# Reshaping a nanobody's interface with bacteriohemerythrin

The target was a bacterial protein, bacteriohemerythrin: MQRFAWTEQLQTGVPMIDIQHKELVCAVNDLADAIEQGRGSAAIKQLIAFMKYYAEWHFGNEESCAEKYQCPLAEVNRCAHKQFIEMIEELQQQYRDSQADAAIATQIHGKLADWLVNHIMKIDKQIGQHICAHASG

The starting nanobody, numbered sequentially rather than by an antibody scheme, was: QVQLVESGGGLVQAGGSLRLSCAASGFTSSIDTAAWYRQAPGKEREWVAAIHIDFNFIKYADSVKGRFTISRDNAKNTVYLQMNSLKPEDTAVYYCYVYYDKWYWGQGTQVTVSA

A model of the two together, with the target as the first chain:
Amino acid sequence: MQRFAWTEQLQTGVPMIDIQHKELVCAVNDLADAIEQGRGSAAIKQLIAFMKYYAEWHFGNEESCAEKYQCPLAEVNRCAHKQFIEMIEELQQQYRDSQADAAIATQIHGKLADWLVNHIMKIDKQIGQHICAHASG
Amino acid sequence: QVQLVESGGGLVQAGGSLRLSCAASGFTSSIDTAAWYRQAPGKEREWVAAIHIDFNFIKYADSVKGRFTISRDNAKNTVYLQMNSLKPEDTAVYYCYVYYDKWYWGQGTQVTVSA
Repeated sequence: MQRFAWTEQLQTGVPMIDIQHKELVCAVNDLADAIEQGRGSAAIKQLIAFMKYYAEWHFGNEESCAEKYQCPLAEVNRCAHKQFIEMIEELQQQYRDSQADAAIATQIHGKLADWLVNHIMKIDKQIGQHICAHASG
Repeated sequence: QVQLVESGGGLVQAGGSLRLSCAASGFTSSIDTAAWYRQAPGKEREWVAAIHIDFNFIKYADSVKGRFTISRDNAKNTVYLQMNSLKPEDTAVYYCYVYYDKWYWGQGTQVTVSA
């Protein structure tokens, strides 16, 4: 199961955002570890719930910053965040309905990891660079 | 060297139309996100419209919805702002703002809408 190393390529340039993104990357890797180690459904459910909670909090911070600096991607970002929360809720339901099937847990990890890295690289970096250019001015 | 050049500004009567262009040069790949901002005398610069290539999203400020249309021509590496039903409050310097490897500002083009 794939892990993501935190690299400078993922940095947005906004320290608060970068710290929060690093925590989300760590949480995705912790989920992979839990699945591969066979830690059981309670641990997997707790890790997914933590990621949803942390992501919601992180999204609130990021959306506030994008709005404050009038970033052109503010609304695009808000829509993407809403879709992610809906996706994680659907995946949580699928995991419960499958009676904690390990194959479903692996699928959940893959979707969360792919979404997170793609979102950082395509949206959050542009927001971060916009904030950096305007906050110091 | 990256350069953004706006054109198409000018003086127009209320109810009229203008089309702004922002031609980008010095890029080796296409623009990822493009936006228009404007700054009226004595006011802060404000966002007007944005278009994001990868998500095919277009967004407008409420003050211009239904009157302005942002578009792009990838072959010409150019972003447009079609402004219809212009009002005196649309008078401002209009700037394009483009993401390639970082954000770049254009020099601005003056739009003046007379009563």

All structures and binding effects below are predictions, obtained by modelling and scoring each interface rather than by measurement.

## CDR2 and CDR3 against the target's helices

Round 1 made two substitutions in the starting nanobody, Asp54Val in CDR2 and Lys102Tyr in CDR3. Asp54 had formed a salt bridge with the target's Lys122, while Lys102 had only grazed the target's Gln129. The pair was predicted to diminish binding, so the starting design remained the template, the best design so far on which each round was built.

Tyr102 packed against Gln129, but Val54 had no stable contact with the target. Valine cannot pair with a lysine's charge, and the added aromatic contact may have been too little to repay the lost salt bridge. Neither substitution was tested alone.

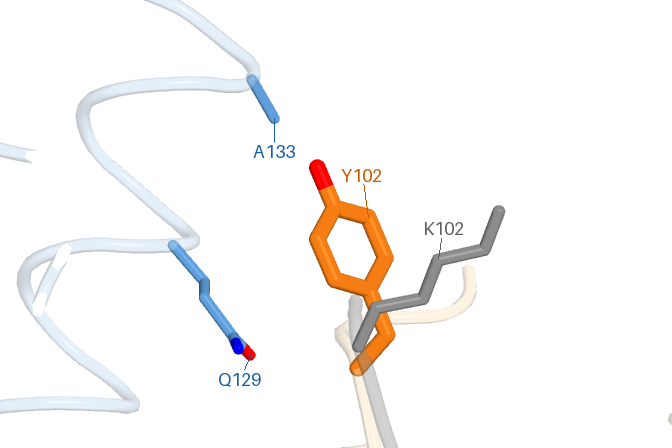
Lys102Tyr is shown near the target's Gln129 and Ala133, with the old side chain in gray, the new one in orange and target residues in blue. Here and below, any dashes link polar atoms that lie close in one sampled model; some don't hold up in repeat predictions, and the text doesn't count them.

Round 2 combined His52Gly and Lys59Glu, both in CDR2. His52 had rested against the target's Leu73, and Lys59 against its Glu75. This variant was a far better predicted binder and became the template.

Gly52 made no lasting contact, Glu59 still packed on Glu75, and the nanobody's Trp103 now reached Leu73. Removing the histidine ring may have let the surfaces settle together more comfortably. The contacts did not explain any benefit from Glu59, since a glutamate beside another glutamate would ordinarily be less welcome than a lysine. This round could not divide the credit between the substitutions.

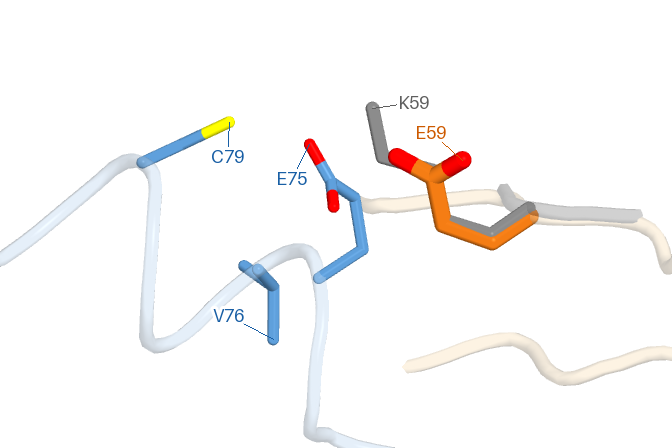
Lys59Glu is shown with the target's Glu75, Val76 and Cys79.

In round 3, Tyr99Leu replaced a CDR3 ring that lay against the target's Gln126. The calculation strongly disfavored it, and Tyr99 was kept.

The nanobody adopted a different pose, in which Leu99 touched the target's Lys122. A tyrosine offers a broad, flat face to a glutamine side chain, which branched leucine cannot reproduce. The shift suggested that the ring helped set the orientation of the whole nanobody.

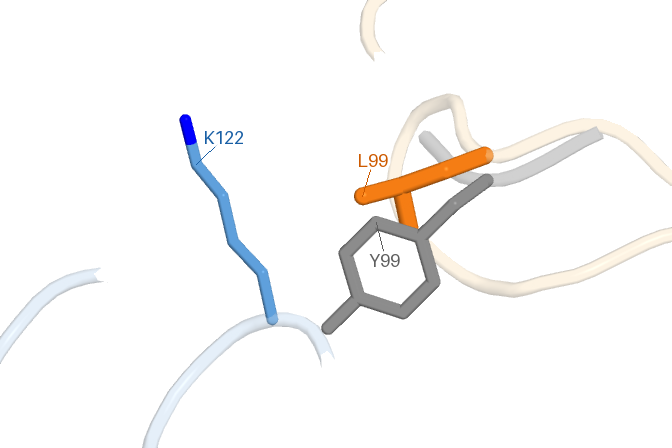
Tyr99Leu is shown with the target's Lys122, the old binder laid onto the new pose.

Round 4 introduced Phe55Val in CDR2, where the phenylalanine had contacted the target's Val76, Lys122 and Ile123. The substitution was predicted to improve binding, and it joined Gly52 and Glu59 in the template.

Val55 kept the contacts with Lys122 and Ile123 but gave up Val76. Elsewhere, the nanobody's Asp32 lost its hydrogen bond to the target's Gln126. These losses did not account for the gain. One possibility is that a compact hydrophobic group fitted beside Ile123 and the aliphatic stem of Lys122 more easily than a bulky ring did.

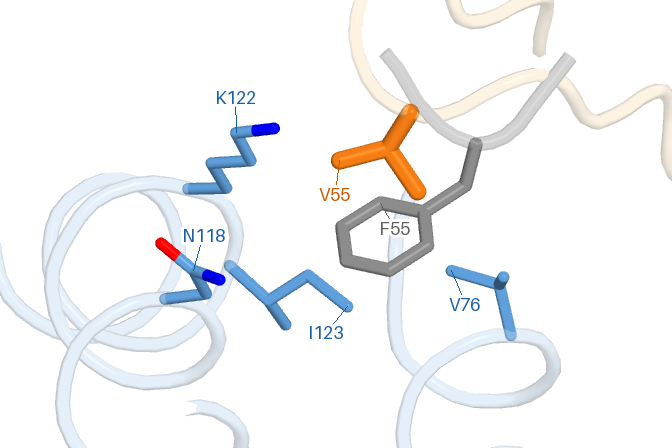
Phe55Val is shown among the target's Val76, Asn118, Lys122 and Ile123.

## The surface around Leu73 and Glu75, and position 100 in CDR3

Round 5 paired Thr33Ser in CDR1 with Glu59Lys, a return to the original residue. Thr33 had packed on the target's Leu73 and hydrogen-bonded to its Gln126, and Glu59 had lain against its Glu75. The result was far inferior by the score, and neither substitution was retained.

Ser33 preserved both of threonine's interactions, Lys59 touched the target's Val76 as well as Glu75, and the nanobody's Asp32 regained its hydrogen bond to Gln126. Nothing in these contacts explained the drop, a reminder that a busier interface need not be a better one.

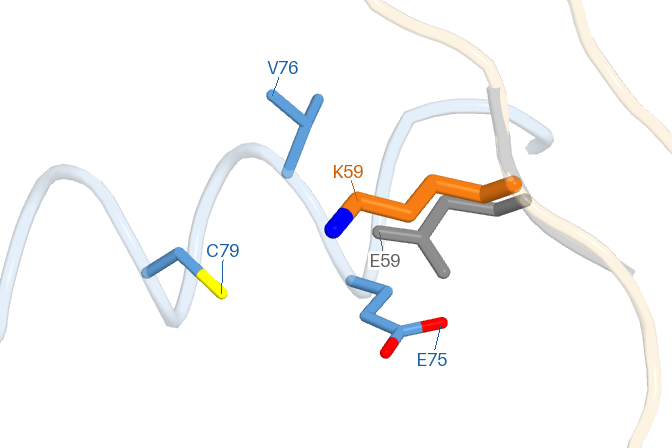
Glu59Lys is shown beside the target's Glu75, Val76 and Cys79.

Round 6 tested Gly52Leu alone, adding a side chain where glycine had made no stable contact with the target. It was predicted to impair binding severely, so Gly52 stayed.

Leu52 packed on the target's Val76 and Ile123, and the nanobody's Asp32 gained a salt bridge with Lys122. However, the framework residues Arg45 and Trp47 lost their backbone hydrogen bonds to the target's Gln70, and Val55 lost touch with Lys122. Leucine seemed to act as a wedge, making hydrophobic contacts of its own while displacing others. That reading also fitted round 2, in which the improved design had shed a histidine here.

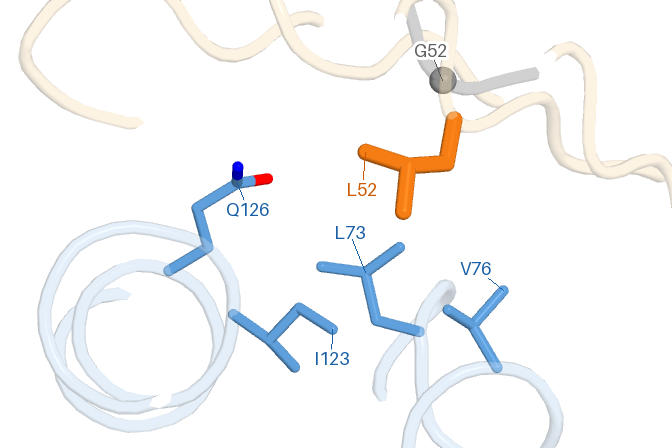
Gly52Leu is shown with the target's Leu73, Val76, Ile123 and Gln126.

Round 7 turned to Tyr100Asp, at a CDR3 position with no persistent target contact. Predicted binding was essentially unchanged, and the template kept its tyrosine.

Asp100 did not engage the target either. Even an exchange of an aromatic ring for a negative charge apparently mattered little at this distance from the interface, in sharp contrast to the substitution next door at position 99.

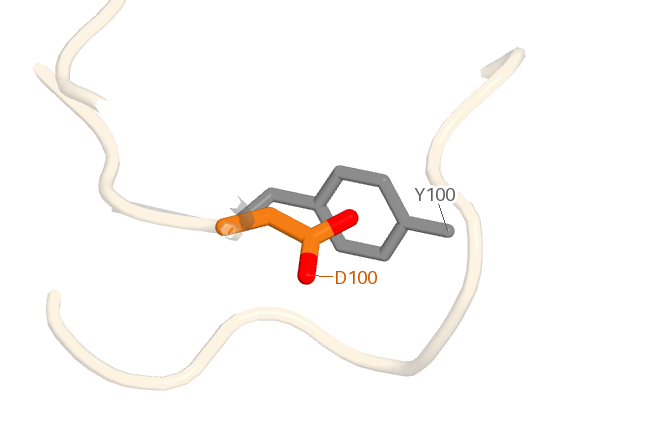
Tyr100Asp is shown with no target residue close enough to be drawn.

Round 8 brought Gly52Leu and Glu59Lys together. In the template, Gly52 had no steady partner and Glu59 packed on the target's Glu75. The double variant was a much poorer predicted binder and was set aside.

Leu52 contacted the target's Ile123, while Lys59 spread across its Glu75, Val76 and Cys79. The nanobody's Phe57 also reached Cys79. Its Trp47 traded the backbone hydrogen bond to Gln70 for a bond to the backbone of the target's Pro72 and packing on Glu75. Val55 lost both Lys122 and Ile123. Crowding by leucine could again explain the result, and because Gly52Leu had been so costly alone, the share due to Lys59 remained unclear.

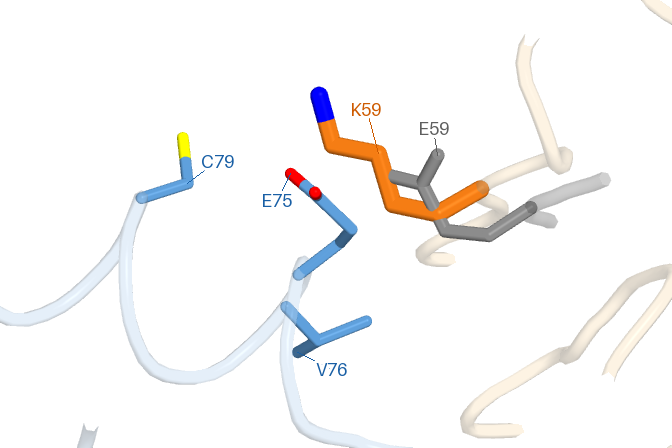
Glu59Lys is shown in the double variant with the target's Glu75, Val76 and Cys79.

Round 9 isolated Thr33Ser, removing a methyl group from the residue that touched the target's Leu73 and hydrogen-bonded to its Gln126. The calculation disfavored the substitution, and Thr33 remained.

Ser33 held the same partners, but the surroundings shifted. The nanobody's Arg45 and Trp47 lost their backbone bonds to the target's Gln70, and Ala50 came away from its Pro72. In exchange, Trp47 bonded to the Pro72 backbone and packed on Glu75, and the nanobody's Ile53 met the target's Lys122. Threonine's methyl group may have helped seat the nanobody against the target's loop. The penalty was smaller than in round 5, suggesting that Lys59 had added a cost of its own there.

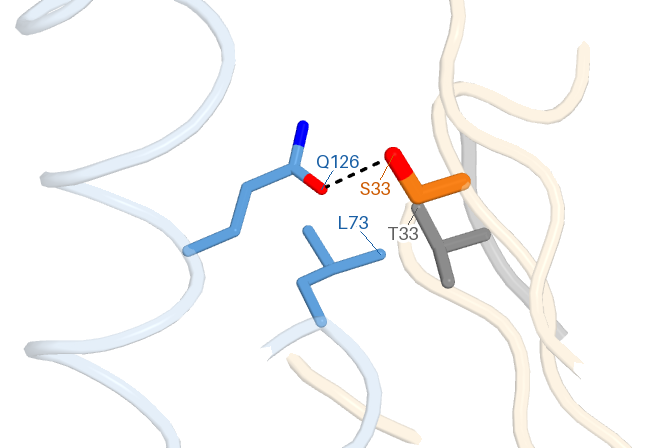
Thr33Ser is shown with the target's Leu73 and Gln126.

## Positions along the three CDR loops

Round 10 made the CDR2 substitution Ile58Thr, at a residue that had no stable contact with the target. The score barely distinguished the variant from the template, which was left as it was.

Thr58 also stayed clear of the target. Its neighbors Phe57 and Glu59 both touched the target, so position 58 probably pointed elsewhere, where added polarity made little difference.

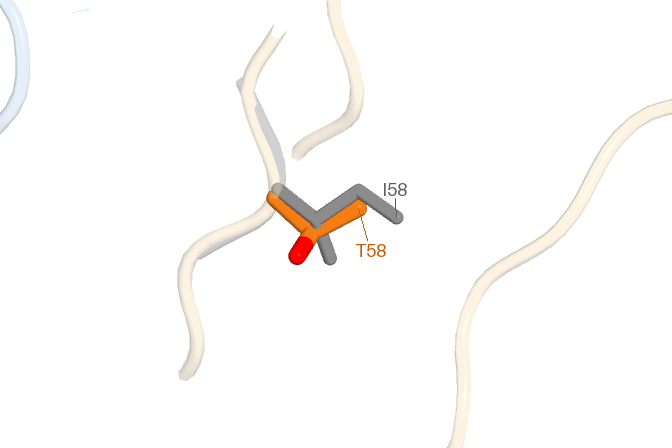
Ile58Thr is shown without target residues, as none lay near enough.

In round 11, Ser30Phe put a large ring in CDR1 in place of a serine that lacked a regular target partner. The calculation neither favored nor disfavored it appreciably, and Ser30 was kept.

Phe30 found no partner either. A hydrophobic side chain can add to an interface only if there is a surface to bury it against, and the target seemed to offer none here.

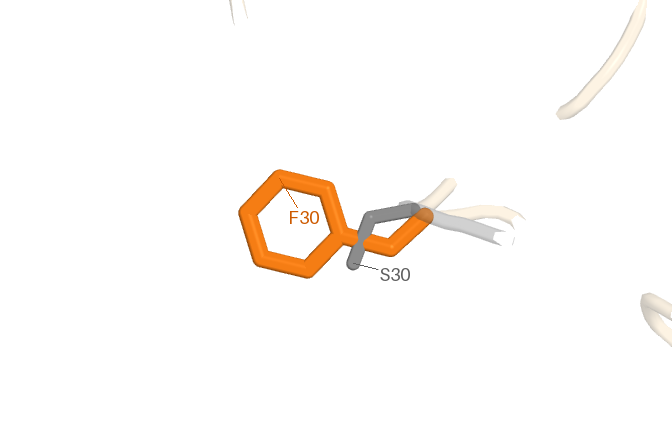
Ser30Phe is shown with no target residue within drawing range.

Round 12 combined Ser30Phe with Gly52Leu, changing two residues that had no steady contact in the template. Together they were predicted to diminish binding greatly, and the template stood.

Phe30 remained out of contact, while Leu52 packed on the target's Ile123. The nanobody's Trp103 gained packing on Gln126, but Val55 lost the target's Lys122 and Ile123, and Phe57 lost its Leu73. Since Ser30Phe alone had been neutral and Gly52Leu alone very unfavorable, leucine was the likely cause. Every variant carrying it had disturbed the contacts of Val55.

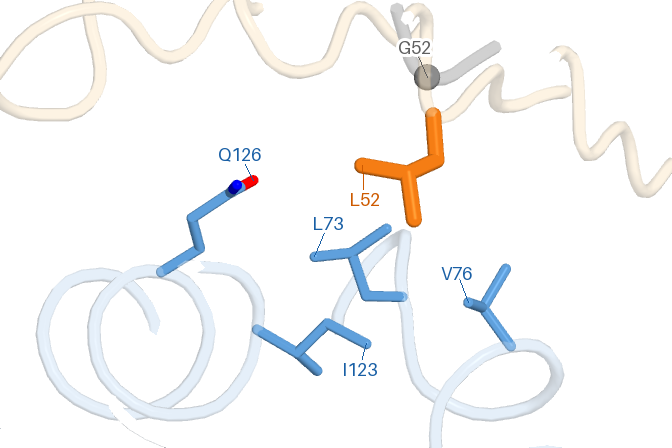
Gly52Leu is shown in this variant with the target's Leu73, Val76, Ile123 and Gln126.

Round 13 joined Ile53Val in CDR2 to Tyr100Asp in CDR3. Neither original residue had touched the target consistently. The variant was about as good a predicted binder as the template and did not replace it.

Both new residues stayed off the target, although the nanobody's Val55 picked up a contact with the target's Val76. Trimming the side chain at position 53 appeared to be tolerated, and the extra contact brought no evident benefit.

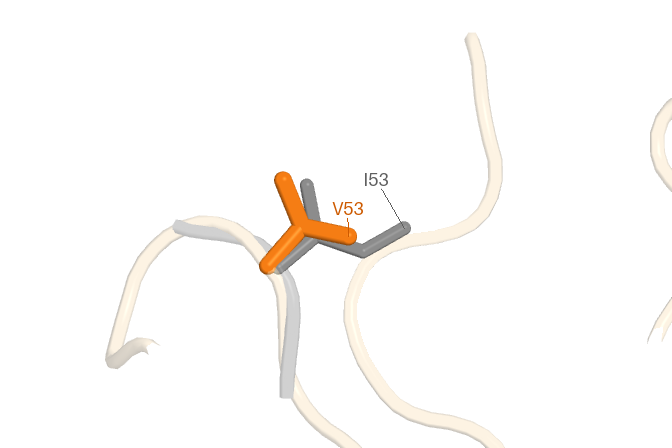
Ile53Val is shown with no target residue close enough to appear.

## CDR3 beside Pro72 and His130

Round 14 made the substitutions Tyr97Phe and Tyr99Thr. Tyr97 had packed on the target's Pro72, His130 and His134 and hydrogen-bonded to His130, while Tyr99 had lain against its Gln126 and Gln129. The pair was predicted to impair binding drastically and was not carried forward.

The variant could not be placed on the target with confidence, so no new contacts could be assigned. Phenylalanine lacks the hydroxyl group that probably bonded to His130, and threonine lacks the ring that covered the glutamines. Either loss could have mattered, and round 3 had already shown position 99 to be sensitive.

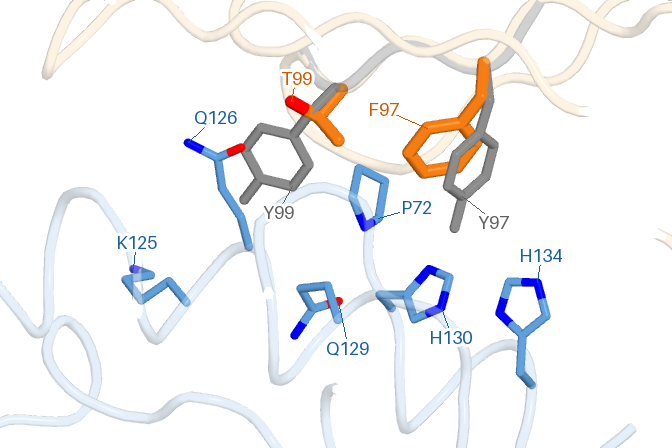
Tyr97Phe and Tyr99Thr are shown with the variant laid onto the earlier design's pose, near the target's Pro72, Lys125, Gln126, Gln129, His130 and His134.

Round 15 tried Tyr97Trp alone, enlarging the ring that sat against the target's Pro72, His130 and His134. By the score, this variant was far inferior, and Tyr97 stayed.

Modelling again yielded no reliable pose. Tryptophan is bulkier than tyrosine and presents its hydrogen-bond donor in a different place, so it may have fitted neither the space nor His130. Being aromatic was apparently not enough at this position.

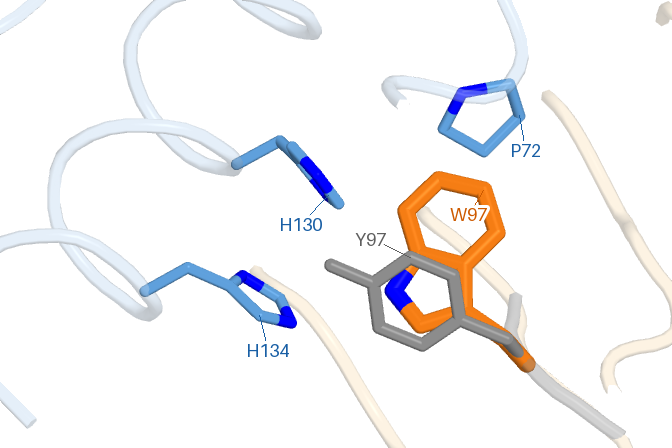
Tyr97Trp is shown with the variant laid onto the earlier design's pose, beside the target's Pro72, His130 and His134.

## The whole interface

The best design overall was the template established in round 4, carrying His52Gly, Phe55Val and Lys59Glu. It was a far better predicted binder than the starting nanobody, and its interface was modelled with confidence.

Its sequence was: QVQLVESGGGLVQAGGSLRLSCAASGFTSSIDTAAWYRQAPGKEREWVAAIGIDVNFIEYADSVKGRFTISRDNAKNTVYLQMNSLKPEDTAVYYCYVYYDKWYWGQGTQVTVSA

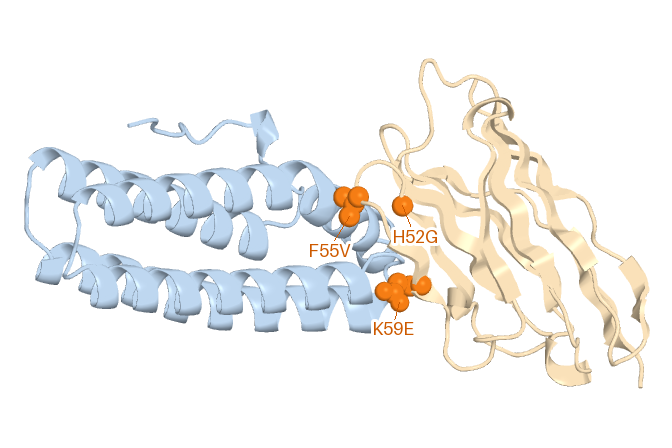
The final complex is shown with the target in pale blue, the nanobody in pale orange and the side chains that differ from the start as orange spheres.

The predictions favored a binder that closely cradled the target's loop from Gln70 to Leu73. The nanobody's Ala35, Tyr37, Trp47, Ala50, Tyr97 and Trp103 surrounded the target's Pro72, while Tyr37, Arg45 and Trp47 hydrogen-bonded to its Gln70. Thr33, Phe57 and Trp103 covered its Leu73. On the helix running from the target's Lys122 to His134, the calculation favored tyrosine at binder position 97 to pack against and bond to His130, and tyrosine at 99 to lie over Gln126 and Gln129. At 33 it preferred threonine to serine, although both bonded to Gln126.

In CDR2, the predictions favored small residues, with glycine at 52 and valine at 55 beside the target's Lys122 and Ile123. They also supported keeping Asp54 near Lys122 and Glu59 near Glu75, though these preferences rested on combined substitutions. Binder positions 30, 53, 58 and 100 tolerated the changes tried without predicted gain. The changes to avoid, by these calculations, were adding bulk at 52, replacing the tyrosines at 97 and 99, and gaining contacts at the expense of the framework's hydrogen bonds to the target's Gln70.